The target is an N-acetyltransferase domain-containing protein from Lentilactobacillus, possibly a single domain of it.

Target sequence: MVENFATNHLTIRKLQMTDFDDYYRLISYPEVAAGTGFSLIGNQKMIEEAVKGQLQAPRSFGLYLADQLIGAVLFFTAIGEDHLPDPFRVEMSYFLEPTYWHQGLMTEALTEILAQLPTQITVTAAAFSDNLASIALLKKLDFKQETQIHDPISGRDKLLFISSQA

The site spans a helical face around M46 and Q54, strands carrying F76, T77 and E91, and loops bearing F38, I41, H83, P152 and I153.

The binder is an 87-residue minibinder with this starting sequence: MSIKEKYEALRELFAYLEAGRSPEEFAELAEEILEIFEKEDDSPVFIFVREELRRILENPEDVEENRRRLDDILRVMWEFGKFMGEF

Here is the predicted structure of the unmutated complex.
Amino acid sequence: MVENFATNHLTIRKLQMTDFDDYYRLISYPEVAAGTGFSLIGNQKMIEEAVKGQLQAPRSFGLYLADQLIGAVLFFTAIGEDHLPDPFRVEMSYFLEPTYWHQGLMTEALTEILAQLPTQITVTAAAFSDNLASIALLKKLDFKQETQIHDPISGRDKLLFISSQA
Amino acid sequence: MSIKEKYEALRELFAYLEAGRSPEEFAELAEEILEIFEKEDDSPVFIFVREELRRILENPEDVEENRRRLDDILRVMWEFGKFMGEF
């Protein structure tokens, strides 16, 4: 699917276990932890297991600026209403180091990554309803809001988006 | 037991409900699954799942309410498995 490639400012490649310390640092920013759900994990061992698992996930990609990891994009299999995995739907998760926000870097990365996905794959994404930057990004990438759900763990609402797929 | 295996066990409980199994059979499976989660730590996800399973066991014949609870449980567990990199 996504291989090593470059955009205007970034190198995008598969995350590796050697990225552990940098990945852990990125998700430890409070703004990143809040947007990704890492702030809901109160157990350091479980946080470390999640980082390891995400680095090893088959569709986990790092965003590198001058060889420094500054963010990530991950794709996970989505489920249907029957709670079975759907091999033709993926959920996209993404984050960026806060110092690099508002410079168009995530838009740059996602535009190129999404263009490489097979057309039969439906892409979904979720954003907490109070995450206005993520919502604006998804709308800019032509995602449409499909529904809203309440997250009983965080007590926050999530907006569920689907790619309009060209 | 992996998060994926826990999810599959909960999905089996959902399938019992959808198949119209008796409240007694449904409760028996729900009790077995609760025992699996009783061994877990007190992270918010595991507290939520245990509490919802206990609510199911309080009224196992209430198919509509228990479907809503299992939908929430399964969604929460799938999100957790994604977060942990298992899905």

All structures and outcomes here are computed predictions, and none has been measured. Substitutions always refer to the binder, and each variant is built on and compared with the current lead, initially the starting design.

## Variant 1

What does D71I+L74Q do in the binder's fourth helix?

Result: Predicted affinity is lower. Isoleucine still rests against target H83 but cannot keep the aspartate's hydrogen bond, and Q74 loses the leucine's packing there. Binder R11 and F14 also let go of that histidine, so a general loosening around this loop may be the cost.

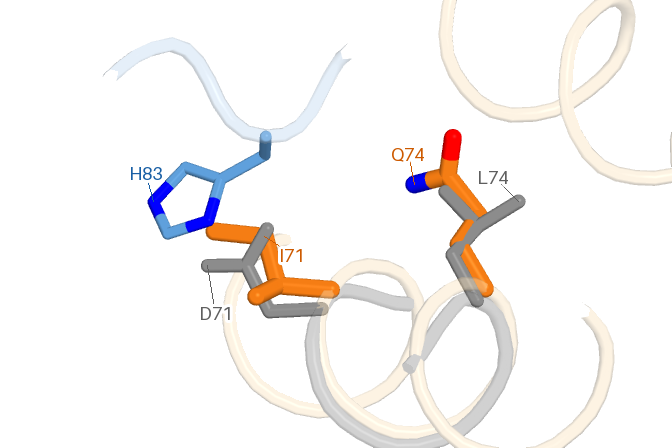
D71I+L74Q beside target H83, with old side chains gray, new ones orange and target residues blue. Throughout, dashed lines are the polar contacts of just the one model drawn; the text counts only contacts that most of the models share.

## Variant 2

How does K82Q+F83M, near the end of that helix, fare?

Result: Predicted affinity is higher, and this becomes the current lead. Q82 still packs against target F76 but trades the salt bridge with E91 for a hydrogen bond to the T77 backbone. The flexible M83 keeps target F38 and I41 while giving up G37 and A50. A neutral amide may suit this spot better than a charge, though the substitutions are not separated.

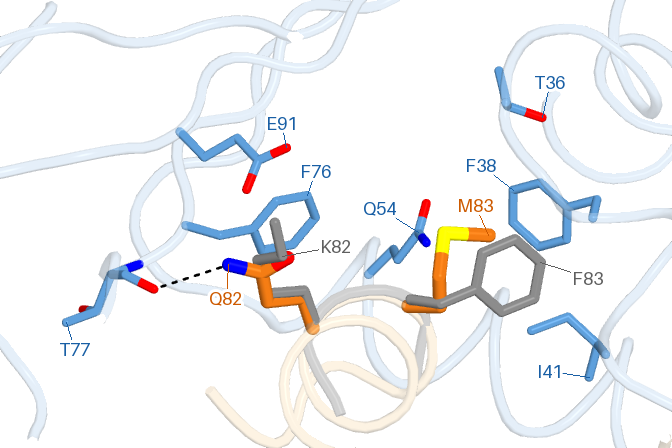
K82Q+F83M with target F38, I41, Q54, F76, T77 and E91.

## Variant 3

What follows from D71E+Q82R, both in the fourth helix?

Result: The variant has lower predicted affinity. The longer E71 loses the hydrogen bond to target H83. R82 restores the salt bridge with target E91, but drops the T77 bond and puts a positive charge near K158. Either substitution could be responsible.

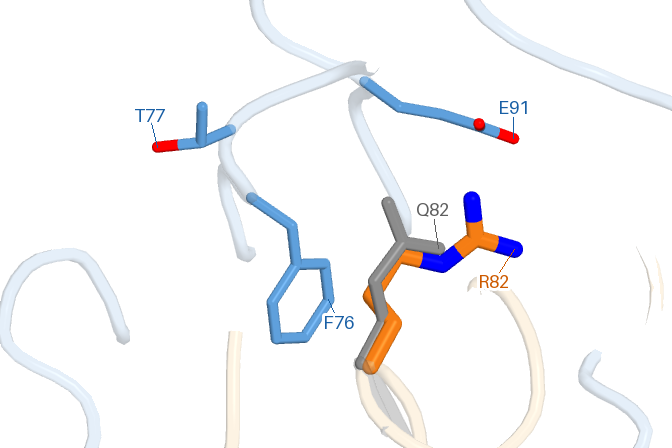
Q82R with target F76, T77 and E91.

## Variant 4

What happens with F14N+D71S+W78Y, across the first and fourth helices?

Result: Predicted affinity is about the same. N14 and S71 largely withdraw from target H83, while binder R11 gains a hydrogen bond to its backbone. Y78 preserves the tryptophan's bond to the target T77 backbone and its packing on T77, I79 and P85, adding A78. Gains may offset losses, and D71 appears dispensable in this setting.

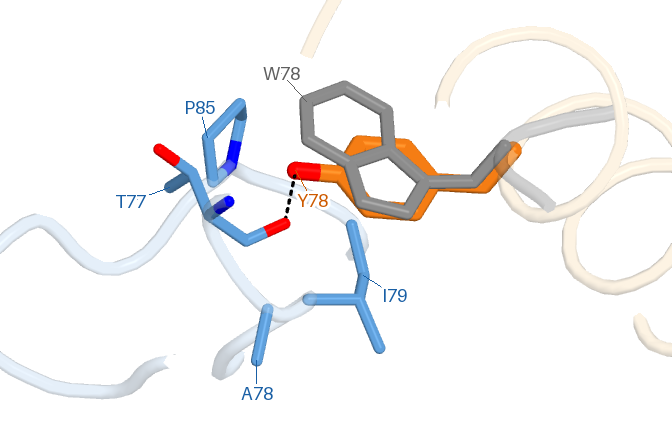
W78Y with target T77, A78, I79 and P85.

## Variant 5

How about P44W+W78I, in the third and fourth helices?

Result: Predicted affinity is far lower. Isoleucine has no side-chain donor for the target T77 backbone and packs only on I79. W44 merely grazes target L40, where proline was seated. Set beside the tolerated tyrosine, this suggests that position 78 needs a hydrogen-bonding ring, although P44W may share the blame.

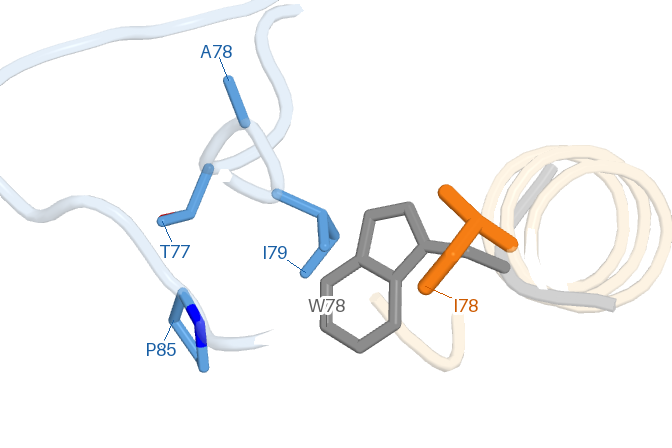
W78I with target T77, A78, I79 and P85.

## Variant 6

What does the adjacent pair Q82R+M83F bring?

Result: Predicted affinity drops. R82 again swaps the bond to target T77 for a salt bridge with E91. F83 keeps the methionine's contacts and adds target G37. Arginine is common to this variant and variant 3, making it the likelier cause.

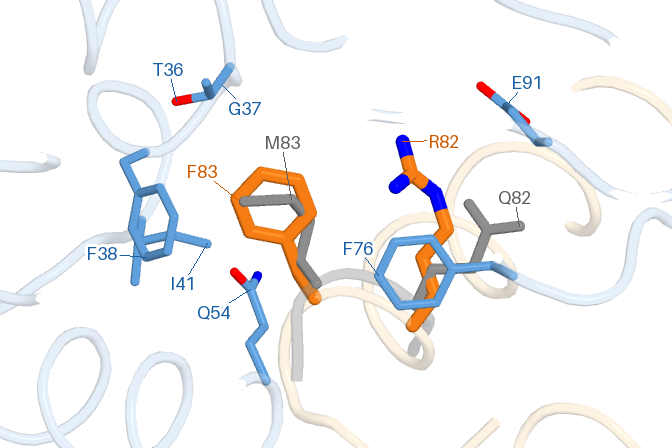
Q82R+M83F with target G37, F38, I41, Q54, F76 and E91.

## Variant 7

What about Y7H+G85Q, at opposite ends of the binder?

Result: This pair gives lower predicted affinity. The shorter H7 loses the tyrosine's hydrogen bond to the target H83 backbone. Q85 gains packing on target G53 and Q54, but binder S43 and V45 lose theirs on M46 and I153. The missing bond could matter, as could replacing a flexible loop glycine.

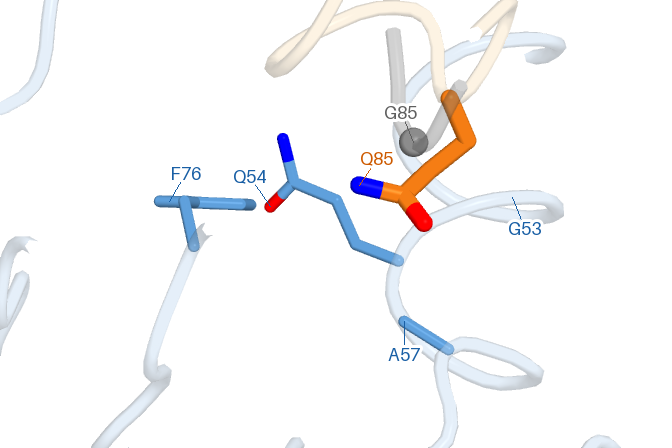
G85Q with target G53, Q54, A57 and F76.

## Variant 8

What comes of R55E+F87L, in the third helix and at the C-terminus?

Result: Predicted affinity hardly moves. Neither residue at position 55 holds a steady contact, and leucine gives up only F87's faint touch on target F76 and T77. Both positions seem peripheral here.

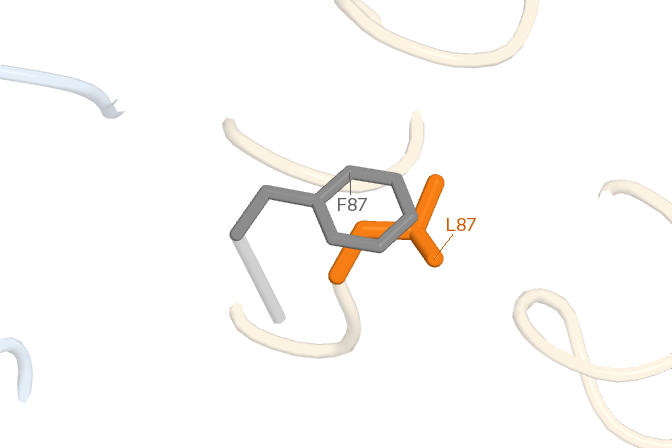
F87L, with no target residue close enough to be drawn.

## Variant 9

How does F14W+S43A+D72E perform, spread over the first helix, a loop and the fourth helix?

Result: Predicted affinity rises, making this the current lead. The larger W14 covers target D82 as well as H83, and A43 packs on M46 as serine did. E72 reaches target P152, where aspartate made no steady contact. The backbone of binder F87 also bonds to target T77. Broader coverage may explain the gain, but no substitution is isolated.

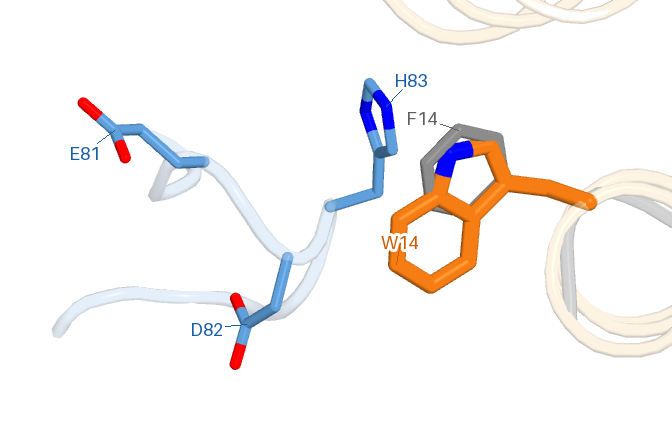
F14W with target E81, D82 and H83.

## Variant 10

What is the effect of R11I+L74R+F87H, in two helices and the tail?

Result: Predicted affinity is lower. I11 loses the arginine's hydrogen bond to the target D82 backbone and its packing on H83. R74 gains a bond to the H83 backbone, but binder Y7 loses one. H87 leaves target T77 for A57 and P58. The rearranged hold on the histidine's loop is a plausible cause.

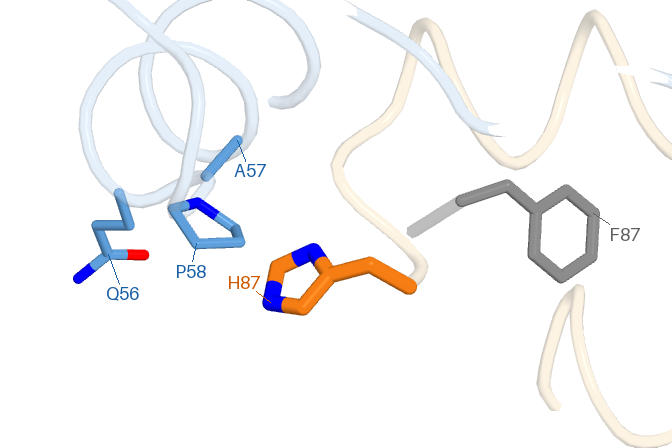
F87H with target Q56, A57 and P58.

## Variant 11

What does A43T+M83F do, in a loop and the fourth helix?

Result: Predicted affinity is essentially unchanged. T43 packs on target M46 as alanine did. F83 adds target G37 and A50, while binder W78 loses its packing on T77. Position 83 seems to accept either hydrophobic residue, which points toward position 82 as the main influence in variants 2 and 6.

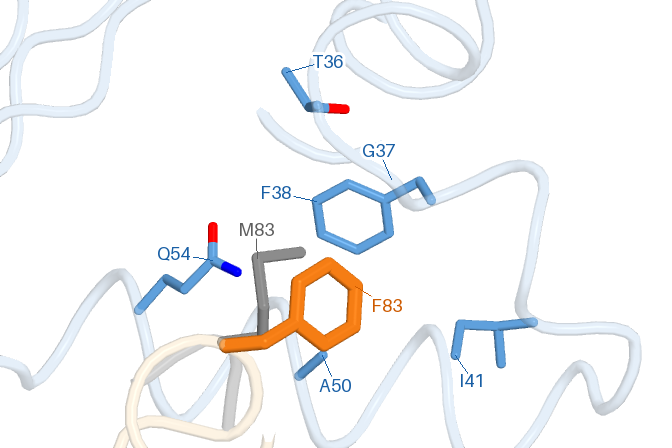
M83F with target G37, F38, I41, A50 and Q54.

## Variant 12

How does V45I+F46W+F87Y, in the third helix and the tail, compare?

Result: Predicted affinity stays level. Binder W46 gains packing on target M46, while I45 loosens from target I153. Y87 keeps the backbone bonding to target T77 and adds a bond to R59. The extra bulk seems to redistribute contact without benefit.

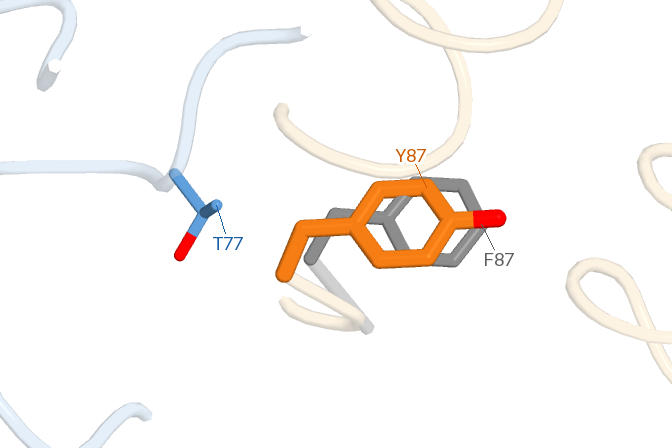
F87Y with target T77.

## Variant 13

What happens with R11K+E72W+R75M, in the first and fourth helices?

Result: Predicted affinity falls. K11 keeps the charge but loses the bond to the target D82 backbone and the packing on L84. M75 stays on target I149 but cannot bond to the H150 backbone as arginine did. W72 spreads over target I149, H150 and P152, apparently without compensating for what the arginines supplied.

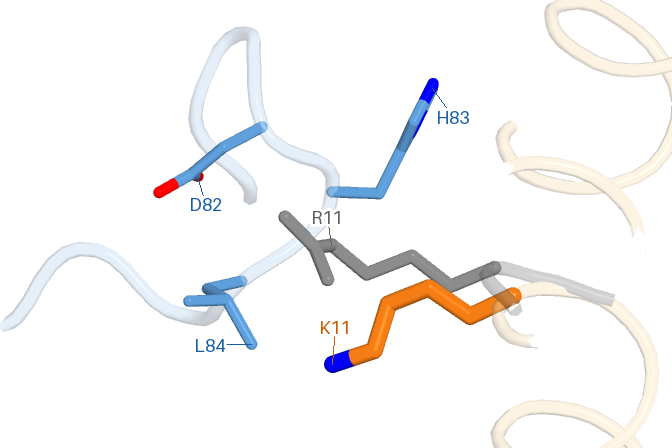
R11K with target D82, H83 and L84.

## Variant 14

What about E79S+F80H, neighbours in the fourth helix?

Result: Predicted affinity is little changed. S79 gives up a salt bridge with target K158 but also escapes the like charge of D151, and these effects may cancel. H80 only brushes target M46, and binder R75 leaves I149 and H150. The contacts do not explain why these further losses cost so little.

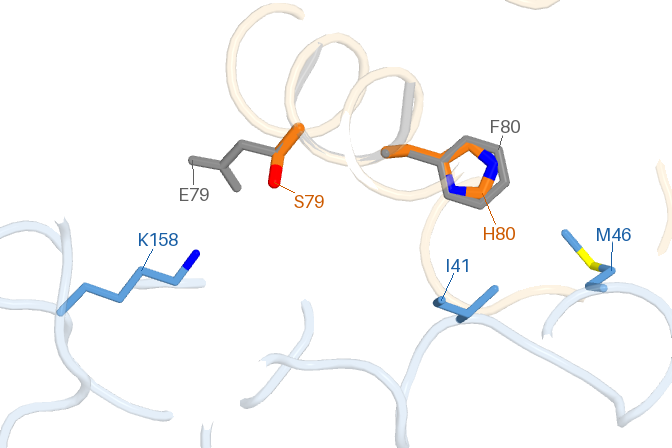
E79S+F80H with target I41, M46 and K158.

## Variant 15

What does W14F+I33V+F87L do, in the first two helices and the tail?

Result: Predicted affinity is comparable. F14 keeps target H83 but loses D82, position 33 stays clear of the target, and L87 releases T77. Binder R11 also loses its bond to the target D82 backbone, so neither that bond nor W14 looks essential alone.

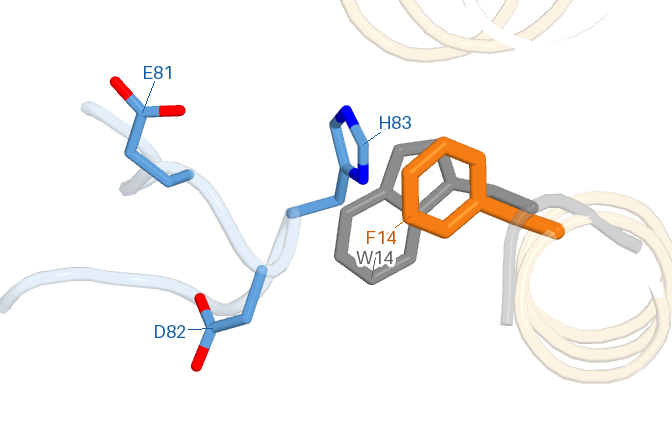
W14F with target E81, D82 and H83.

## What the target wants

The best design is variant 9, which carries K82Q+F83M+F14W+S43A+D72E. Its predicted affinity is higher than that of the starting design, and its interface is modelled with confidence.

Final sequence: MSIKEKYEALRELWAYLEAGRSPEEFAELAEEILEIFEKEDDAPVFIFVREELRRILENPEDVEENRRRLDEILRVMWEFGQMMGEF

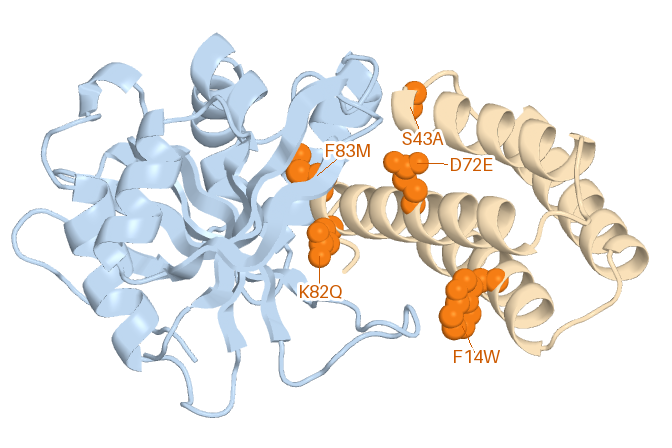
The final complex, with the target pale blue, the binder pale orange and side chains that differ from the start as orange spheres.

The predictions favor a fourth helix that bonds to the target backbone at T77. Binder position 78 does best with tryptophan or tyrosine, position 82 with neutral glutamine, and position 83 with methionine or phenylalanine against target F38 and I41.

Around target H83, they favor keeping binder Y7 and R11 as hydrogen-bond donors and L74 for packing, since every variant replacing one of them has lower predicted affinity. Binder V45, F48 and V76 provide a nonpolar surface for target P152 and I153, with E72 reaching the edge of that patch. Binder positions 14, 43, 55, 79 and 80 appear more forgiving, and 87 accepts leucine or tyrosine.

The predictions argue against a positive charge at binder position 82, even one that pairs with target E91, and especially against combining an aliphatic residue at 78 with tryptophan in place of P44. Added bulk is no reliable gain. Because substitutions always come in groups, these preferences for individual positions remain inferences.